# Nanobody design against a PqqD family peptide chaperone

The target was an HPr-rel-A system PqqD family peptide chaperone from Nitrosomonas sp. The site combined a strand bearing hydrophobic and acidic side chains with nearby helices and loops.

Target sequence: MVEGFYPTQAHYSSFVEECWKTLNYGSLIIEEWDGEFTVFQPDAGKTHYLNEMSVQILIYIENNAPAALSTADICDYLVKKFQLQTDTAFPKQINKTLRRFDELGLVKQIS

Starting nanobody: QVQLVESGGGLVQAGGSLRLSCAASGSIDSILSSGWYRQAPGKQRELVATILSSGSTYYADSVKGRFTISRDNAKNTVYLQMNSLKPEDTAVYYCRHFIRGGSILQFYWGQGTQVTVSS

Predicted starting complex, target first:
């Protein structure tokens, strides 16, 4: 479990407890060019163009597989990794990315 | 091209210890994370422990307090110290490294090493 805590205690939305798991289990092939990334899913034959933060989300989920990670866990990791100063909109942004990954078949929401 | 070689497995009595090693060789710019997995007969492969480049670690609940993951970056090697072994720990253990080689980031798996814990 990744330790994390948002600065404001007045607002925890239920979506930060939604949990996600990888659908790829170490099969992704990632190529970086000048800070941009392509992510290839061999089993699906799909290529995705993602920014670094999005790629780091996928890598983090993969490194913790088969354990599921909550949106909150992922946010805490990203804050530490990128040394971010964030506001209350950040968890919503990350959750939107995770829902998009689910739509694309990169992760699966399990709760 | 990258190759991973596990070693250190074998037969041990319950309560004993083993130390697994997994060395990576080939075209390696950096190792971004490493982990150990295991697969017992008739079961799915499960995560045992991971270590990130930051030094952060994760352990499955079934091994916490008994197993320790560590690494030697100069040797591109990850270790798993397994203490207080139980028959339930019997499995093939696989290492996995997440490796950058040039512009490519990719996961690589070892061949597996058998650990057998007799009662």

Residues were numbered sequentially along each chain, not by an antibody scheme. At the start, the binder's CDR3 loop paired with the target strand spanning Ile29 to Trp33 and also reached the helix carrying Ile59, Glu62 and Asn63. Nothing here was measured; every structure and outcome was predicted. Each mutant was made from, and compared with, the working design, meaning the best one up to that point.

## 1. L105I

L105I was inferior by the score and was dropped. In CDR3, Leu105 had both packed against target Ile30 and formed a backbone hydrogen bond with it. Isoleucine kept only the bond, perhaps because it branches closer to the backbone. Binder Arg96 also lost its salt bridge to target Glu62, and binder Leu47 its contact with target Asn64.

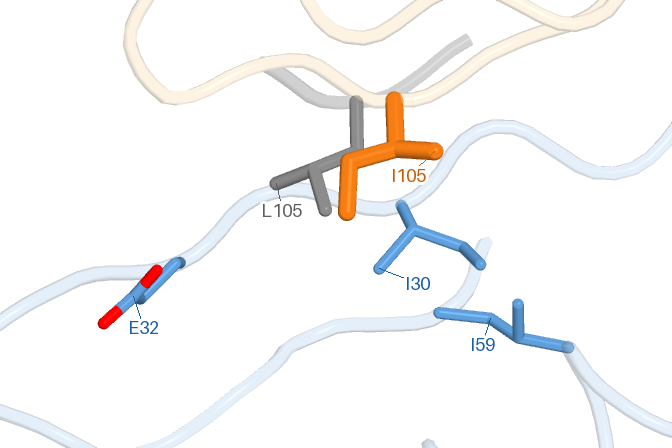
L105I near target Ile30, Glu32 and Ile59, with the old side chain in gray, the new one in orange and target residues in blue. Each close-up shows one of several predicted models, with close polar atoms joined by dashes; the text goes by what most predictions agree on, which may be fewer bonds.

## 2. F107P

By the score, F107P was far inferior to the working design. Phe107 in CDR3 had rested against target Gly26 and Glu62, whereas the mutant could not be placed reliably on the target. Proline removes the aromatic ring and constrains the backbone, and either could have been responsible.

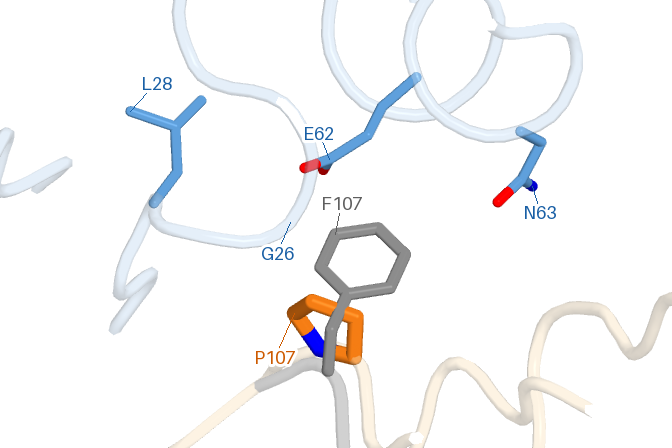
F107P with target Gly26, Leu28, Glu62 and Asn63.

## 3. F107W

F107W proved superior by the score and became the working design. Tryptophan retained the contacts with target Gly26 and Glu62, extended to Leu28, Ile30 and Ile59, and hydrogen-bonded to Asn63. Its larger ring system, which carries a hydrogen bond donor, probably suited this hydrophobic patch with a polar rim.

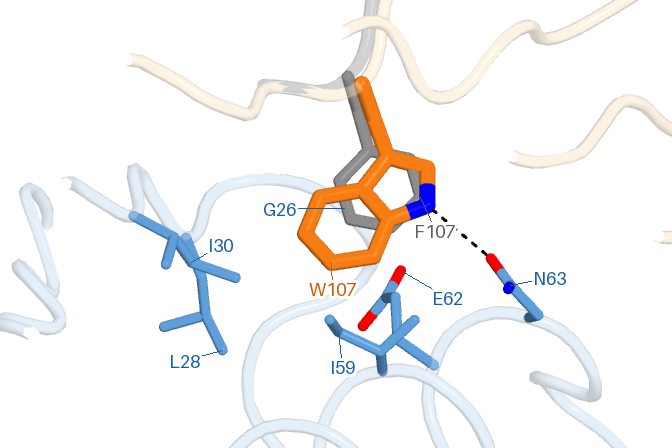
F107W among target Gly26, Leu28, Ile30, Ile59, Glu62 and Asn63.

## 4. S103D+L105E

The score put S103D+L105E far below the working design. Ser103 and Leu105 had tied CDR3 to target Glu32 and Ile30 through backbone hydrogen bonds, but the mutant had no dependable binding mode. Two new carboxylates may have been repelled by target Glu31 and Glu32, and glutamate is a poor substitute for leucine against Ile30.

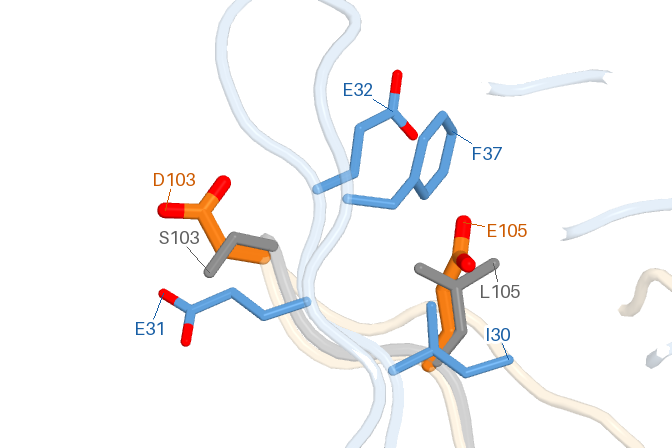
S103D+L105E overlaid on the earlier design's pose, with target Ile30, Glu31, Glu32 and Phe37.

## 5. Y58V+F98W

Y58V+F98W was much inferior by the score and was discarded. Tyr58 in CDR2 had only grazed target Asn64, while Phe98 in CDR3 had packed against target Ile59. With both replaced, the binder's placement became uncertain. Tryptophan may have been too bulky beside Ile59, although neither edit was tested alone.

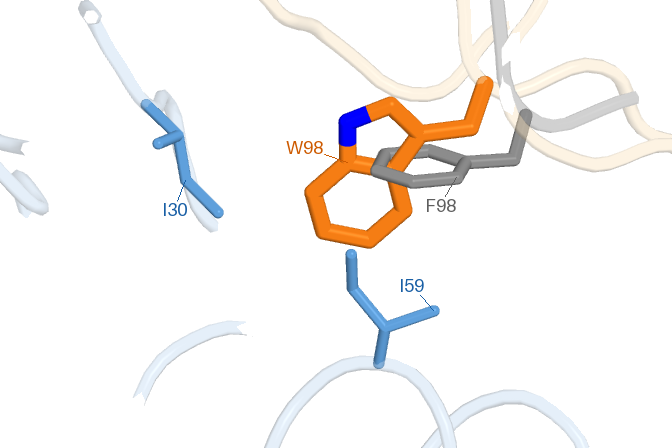
F98W beside target Ile30 and Ile59.

## 6. R96K+W107H

With R96K+W107H, the design was greatly inferior by the score. Arg96 in CDR3 had held target Glu62 through a salt bridge, packing and a hydrogen bond to its backbone, while binder Trp107 had spanned strand and helix. No convincing complex emerged. Lysine lacks arginine's broad hydrogen-bonding head and histidine covers less surface than tryptophan, so both edits could have contributed.

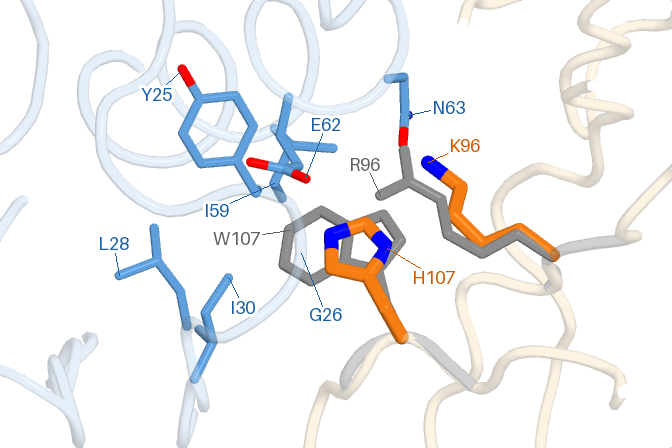
R96K+W107H overlaid on the earlier design's pose, with target Tyr25, Gly26, Leu28, Ile30, Ile59, Glu62 and Asn63.

## 7. T50A+R100K

T50A+R100K came out far inferior by the score and was not kept. Position 50 in CDR2 only brushed target Asn63 before and after, and Lys100 in CDR3 preserved arginine's salt bridge to target Glu32. Binder Trp107 lost contact with target Leu28, but the contacts did not explain so large a decline.

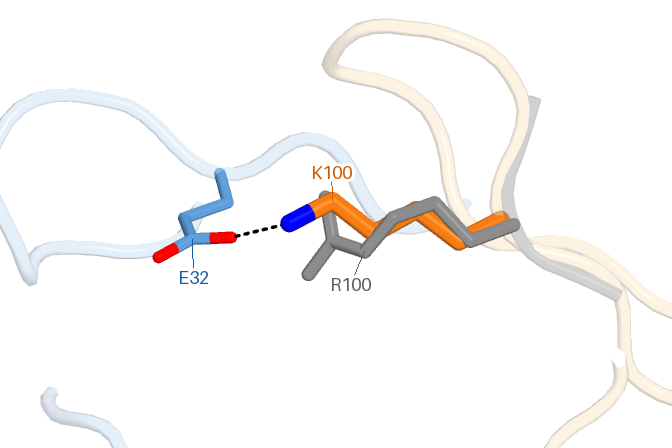
R100K beside target Glu32.

## 8. L52D+S103N

By the score, L52D+S103N was superior, and both edits were carried forward. Position 52 in CDR2 made no lasting target contact as leucine or aspartate, and Asn103 kept serine's backbone hydrogen bond to target Glu32. The contacts left the gain unexplained. Binder Trp107 again lost target Leu28, suggesting that this contact was dispensable.

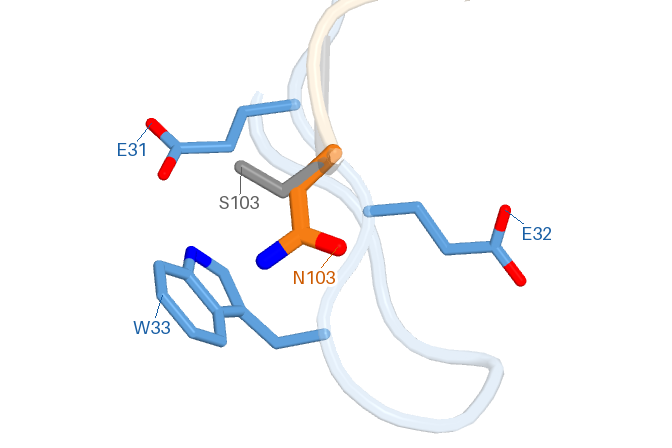
S103N with target Glu31, Glu32 and Trp33.

## 9. S30T+W107P

The S30T+W107P mutant was far inferior by the score. Ser30 in CDR1 had made no stable contact, whereas Trp107 had engaged target Gly26, Ile30, Ile59, Glu62 and Asn63. The mutant found no reliable placement. Proline was the likelier cause, since it had done the same on its own in mutant 2.

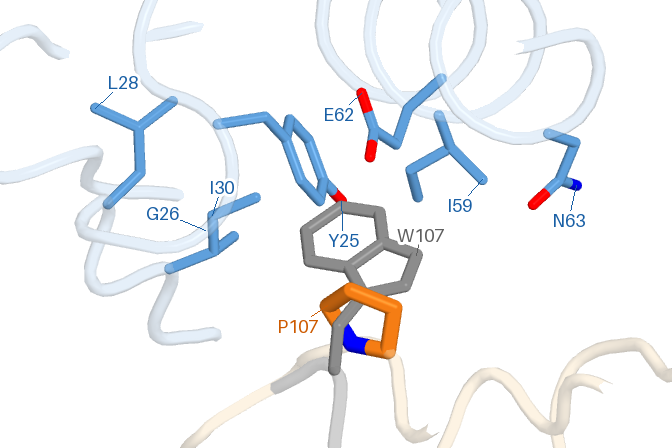
W107P among target Tyr25, Gly26, Leu28, Ile30, Ile59, Glu62 and Asn63.

## 10. F98E

F98E alone made the design much inferior by the score. Binder Phe98 had lain against target Ile59, and with glutamate there the complex was poorly defined. Putting a charge against this hydrophobic side chain probably meant shedding water without gaining a compensating partner.

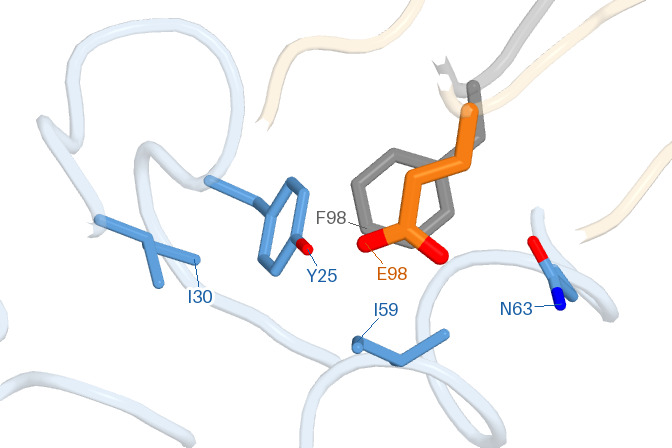
F98E with target Tyr25, Ile30, Ile59 and Asn63.

## 11. N103K+Q106M

N103K+Q106M was about equal by the score, so the working design stayed as it was. In CDR3, Lys103 maintained the backbone hydrogen bond to target Glu32, and Met106 lay against target Ile29 as glutamine had. Binder Phe98 picked up contact with target Ile30. Position 103 probably tolerated this change because it bonded through its main chain.

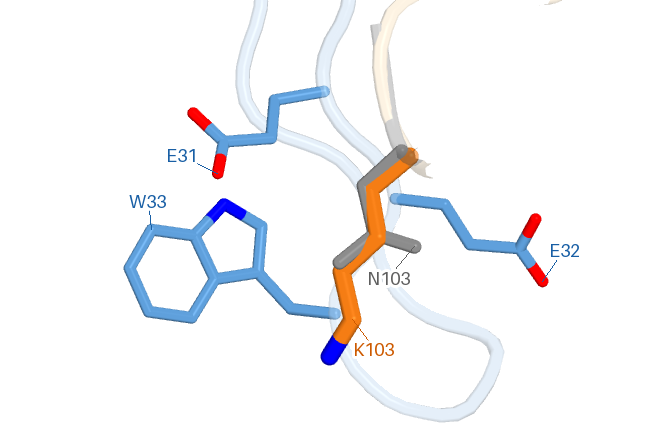
N103K with target Glu31, Glu32 and Trp33.

## 12. R100N

Judged by the score, R100N was far inferior. Binder Arg100 had formed a salt bridge with target Glu32, and the mutant could not be positioned with confidence. Asparagine, short and neutral, presumably lacked the reach and charge to replace it.

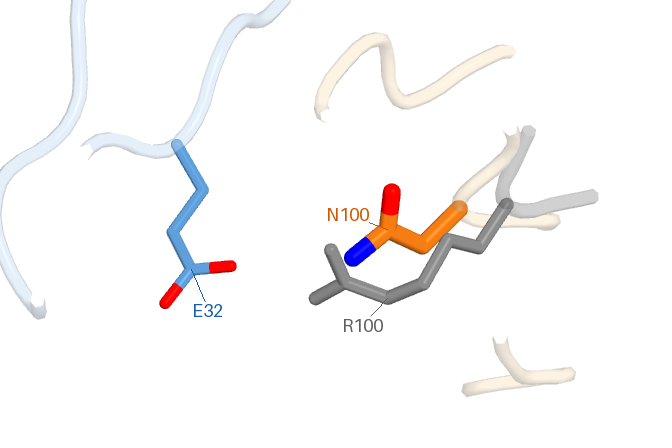
R100N beside target Glu32.

## 13. R96T+F98L

R96T+F98L was greatly inferior by the score and was set aside. Binder Leu98 still met target Ile59, as phenylalanine had, but Thr96 lost all of arginine's interactions with target Glu62 and made no stable replacement. The contacts therefore pointed to R96T as the more likely cause.

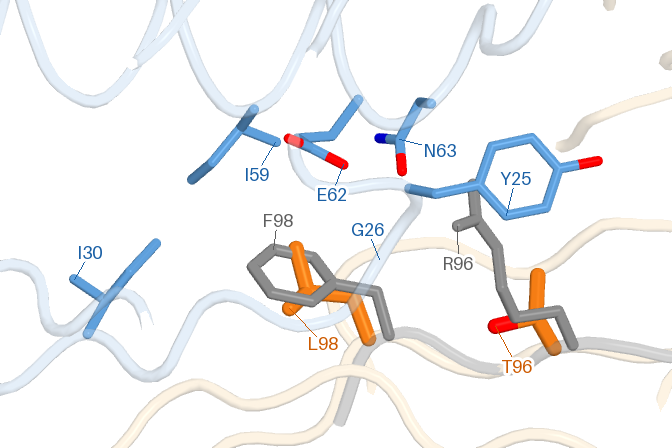
R96T+F98L with target Tyr25, Gly26, Ile30, Ile59, Glu62 and Asn63.

## 14. R100Q+W107H

R100Q+W107H gave a mutant far inferior by the score, with no clear binding mode. Glutamine removed the positive charge that had paired with target Glu32, and histidine shrank the ring that had covered target Gly26, Ile30, Ile59 and Glu62. Both losses plausibly mattered, but their shares could not be separated.

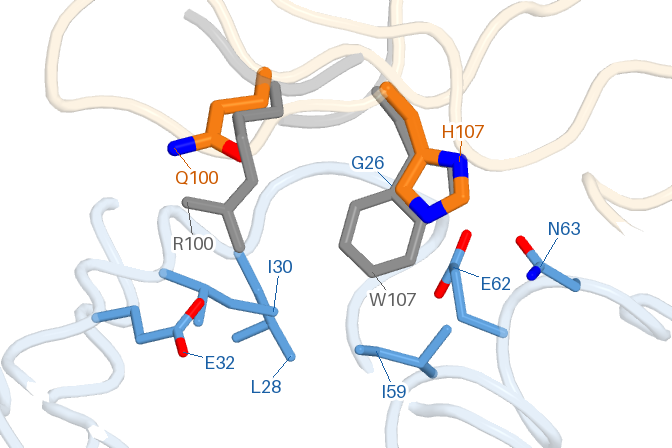
R100Q+W107H overlaid on the earlier design's pose, with target Gly26, Leu28, Ile30, Glu32, Ile59, Glu62 and Asn63.

## 15. Y58E+F98L

Y58E+F98L was superior by the score, and both edits entered the working design. Binder Tyr58 had lacked a stable contact, while Glu58 packed against target Tyr60 and hydrogen-bonded to it. Leu98 preserved the contact with target Ile59. Elsewhere, binder Asp52 gained a salt bridge to target Lys81, and binder Gln44 and Asn103 reached target Pro66 and Trp33, respectively. The broader interface may explain the gain, though neither edit could be credited alone. Leucine's acceptance at 98 strengthened the case against R96T in mutant 13.

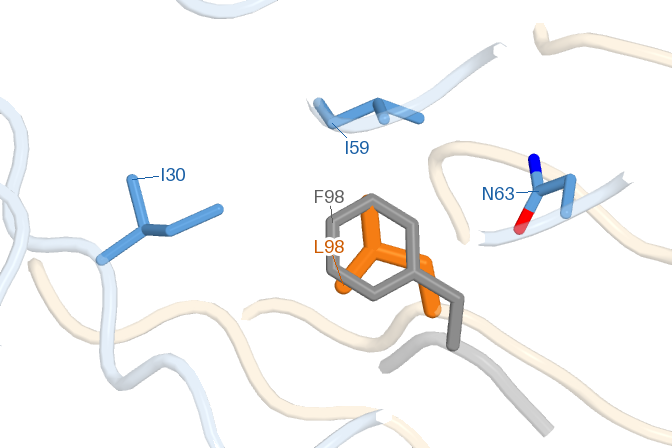
F98L with target Ile30, Ile59 and Asn63.

## 16. N103D+W107R

By the score, N103D+W107R was much inferior and was not adopted. Binder Asn103 had contacted target Glu32 and Trp33, and Trp107 had covered the patch around target Ile30 and Ile59. The mutant's placement was unresolved. Aspartate may have been repelled by the acidic strand, and arginine may have suited the hydrophobic patch poorly.

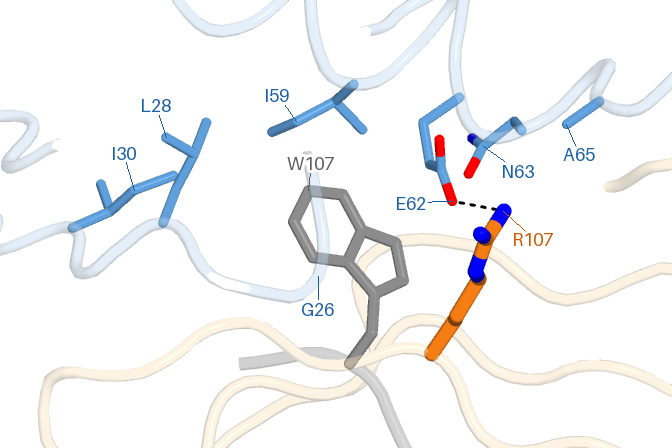
W107R among target Gly26, Leu28, Ile30, Ile59, Glu62, Asn63 and Ala65.

## The final design

Mutant 15 was the best overall, carrying L52D+Y58E+F98L+S103N+F107W. It was far superior to the starting nanobody by the score, and its interface was predicted with confidence.

Final sequence: QVQLVESGGGLVQAGGSLRLSCAASGSIDSILSSGWYRQAPGKQRELVATIDSSGSTEYADSVKGRFTISRDNAKNTVYLQMNSLKPEDTAVYYCRHLIRGGNILQWYWGQGTQVTVSS

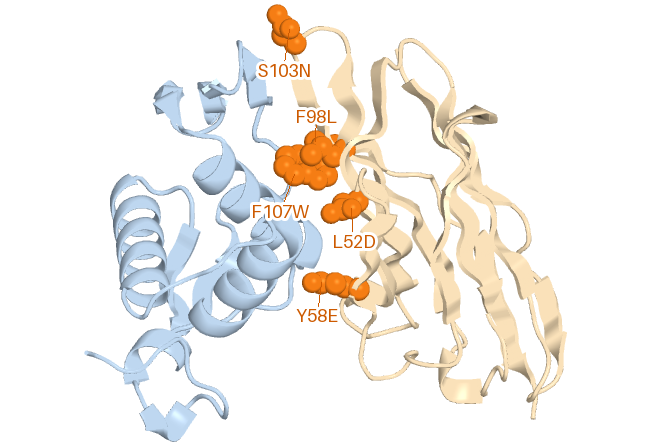
The whole final complex, with the target in pale blue, the binder in pale orange and side chains that differ from the start as orange spheres.

## What this target wanted from a binder

The predictions favored an interface carried by CDR3, with a hydrophobic center and charged anchors. Tryptophan was the best residue tried at binder position 107, covering target Ile30 and Ile59 while bonding to Asn63. Leucine or phenylalanine at 98 suited target Ile59, and leucine at 105 suited target Ile30. Arginines at 96 and 100 paired with target Glu62 and Glu32. Every mutant replacing either arginine was far inferior, even with lysine, although only R100N was tested alone.

At the periphery, the favored design set binder Asp52, Ser56 and Glu58 against target Lys81, Lys80 and Tyr60, with framework Tyr37, Gln44 and Leu47 meeting target Asn63, Pro66 and Asn64. Binder position 103 kept its backbone pairing as serine, asparagine or lysine.

The predictions disfavored proline at binder position 107, glutamate at 98 and isoleucine at 105. Paired edits also argued, less directly, against histidine or arginine at 107, tryptophan at 98, and acidic side chains at 103 and 105 beside the target's acidic strand.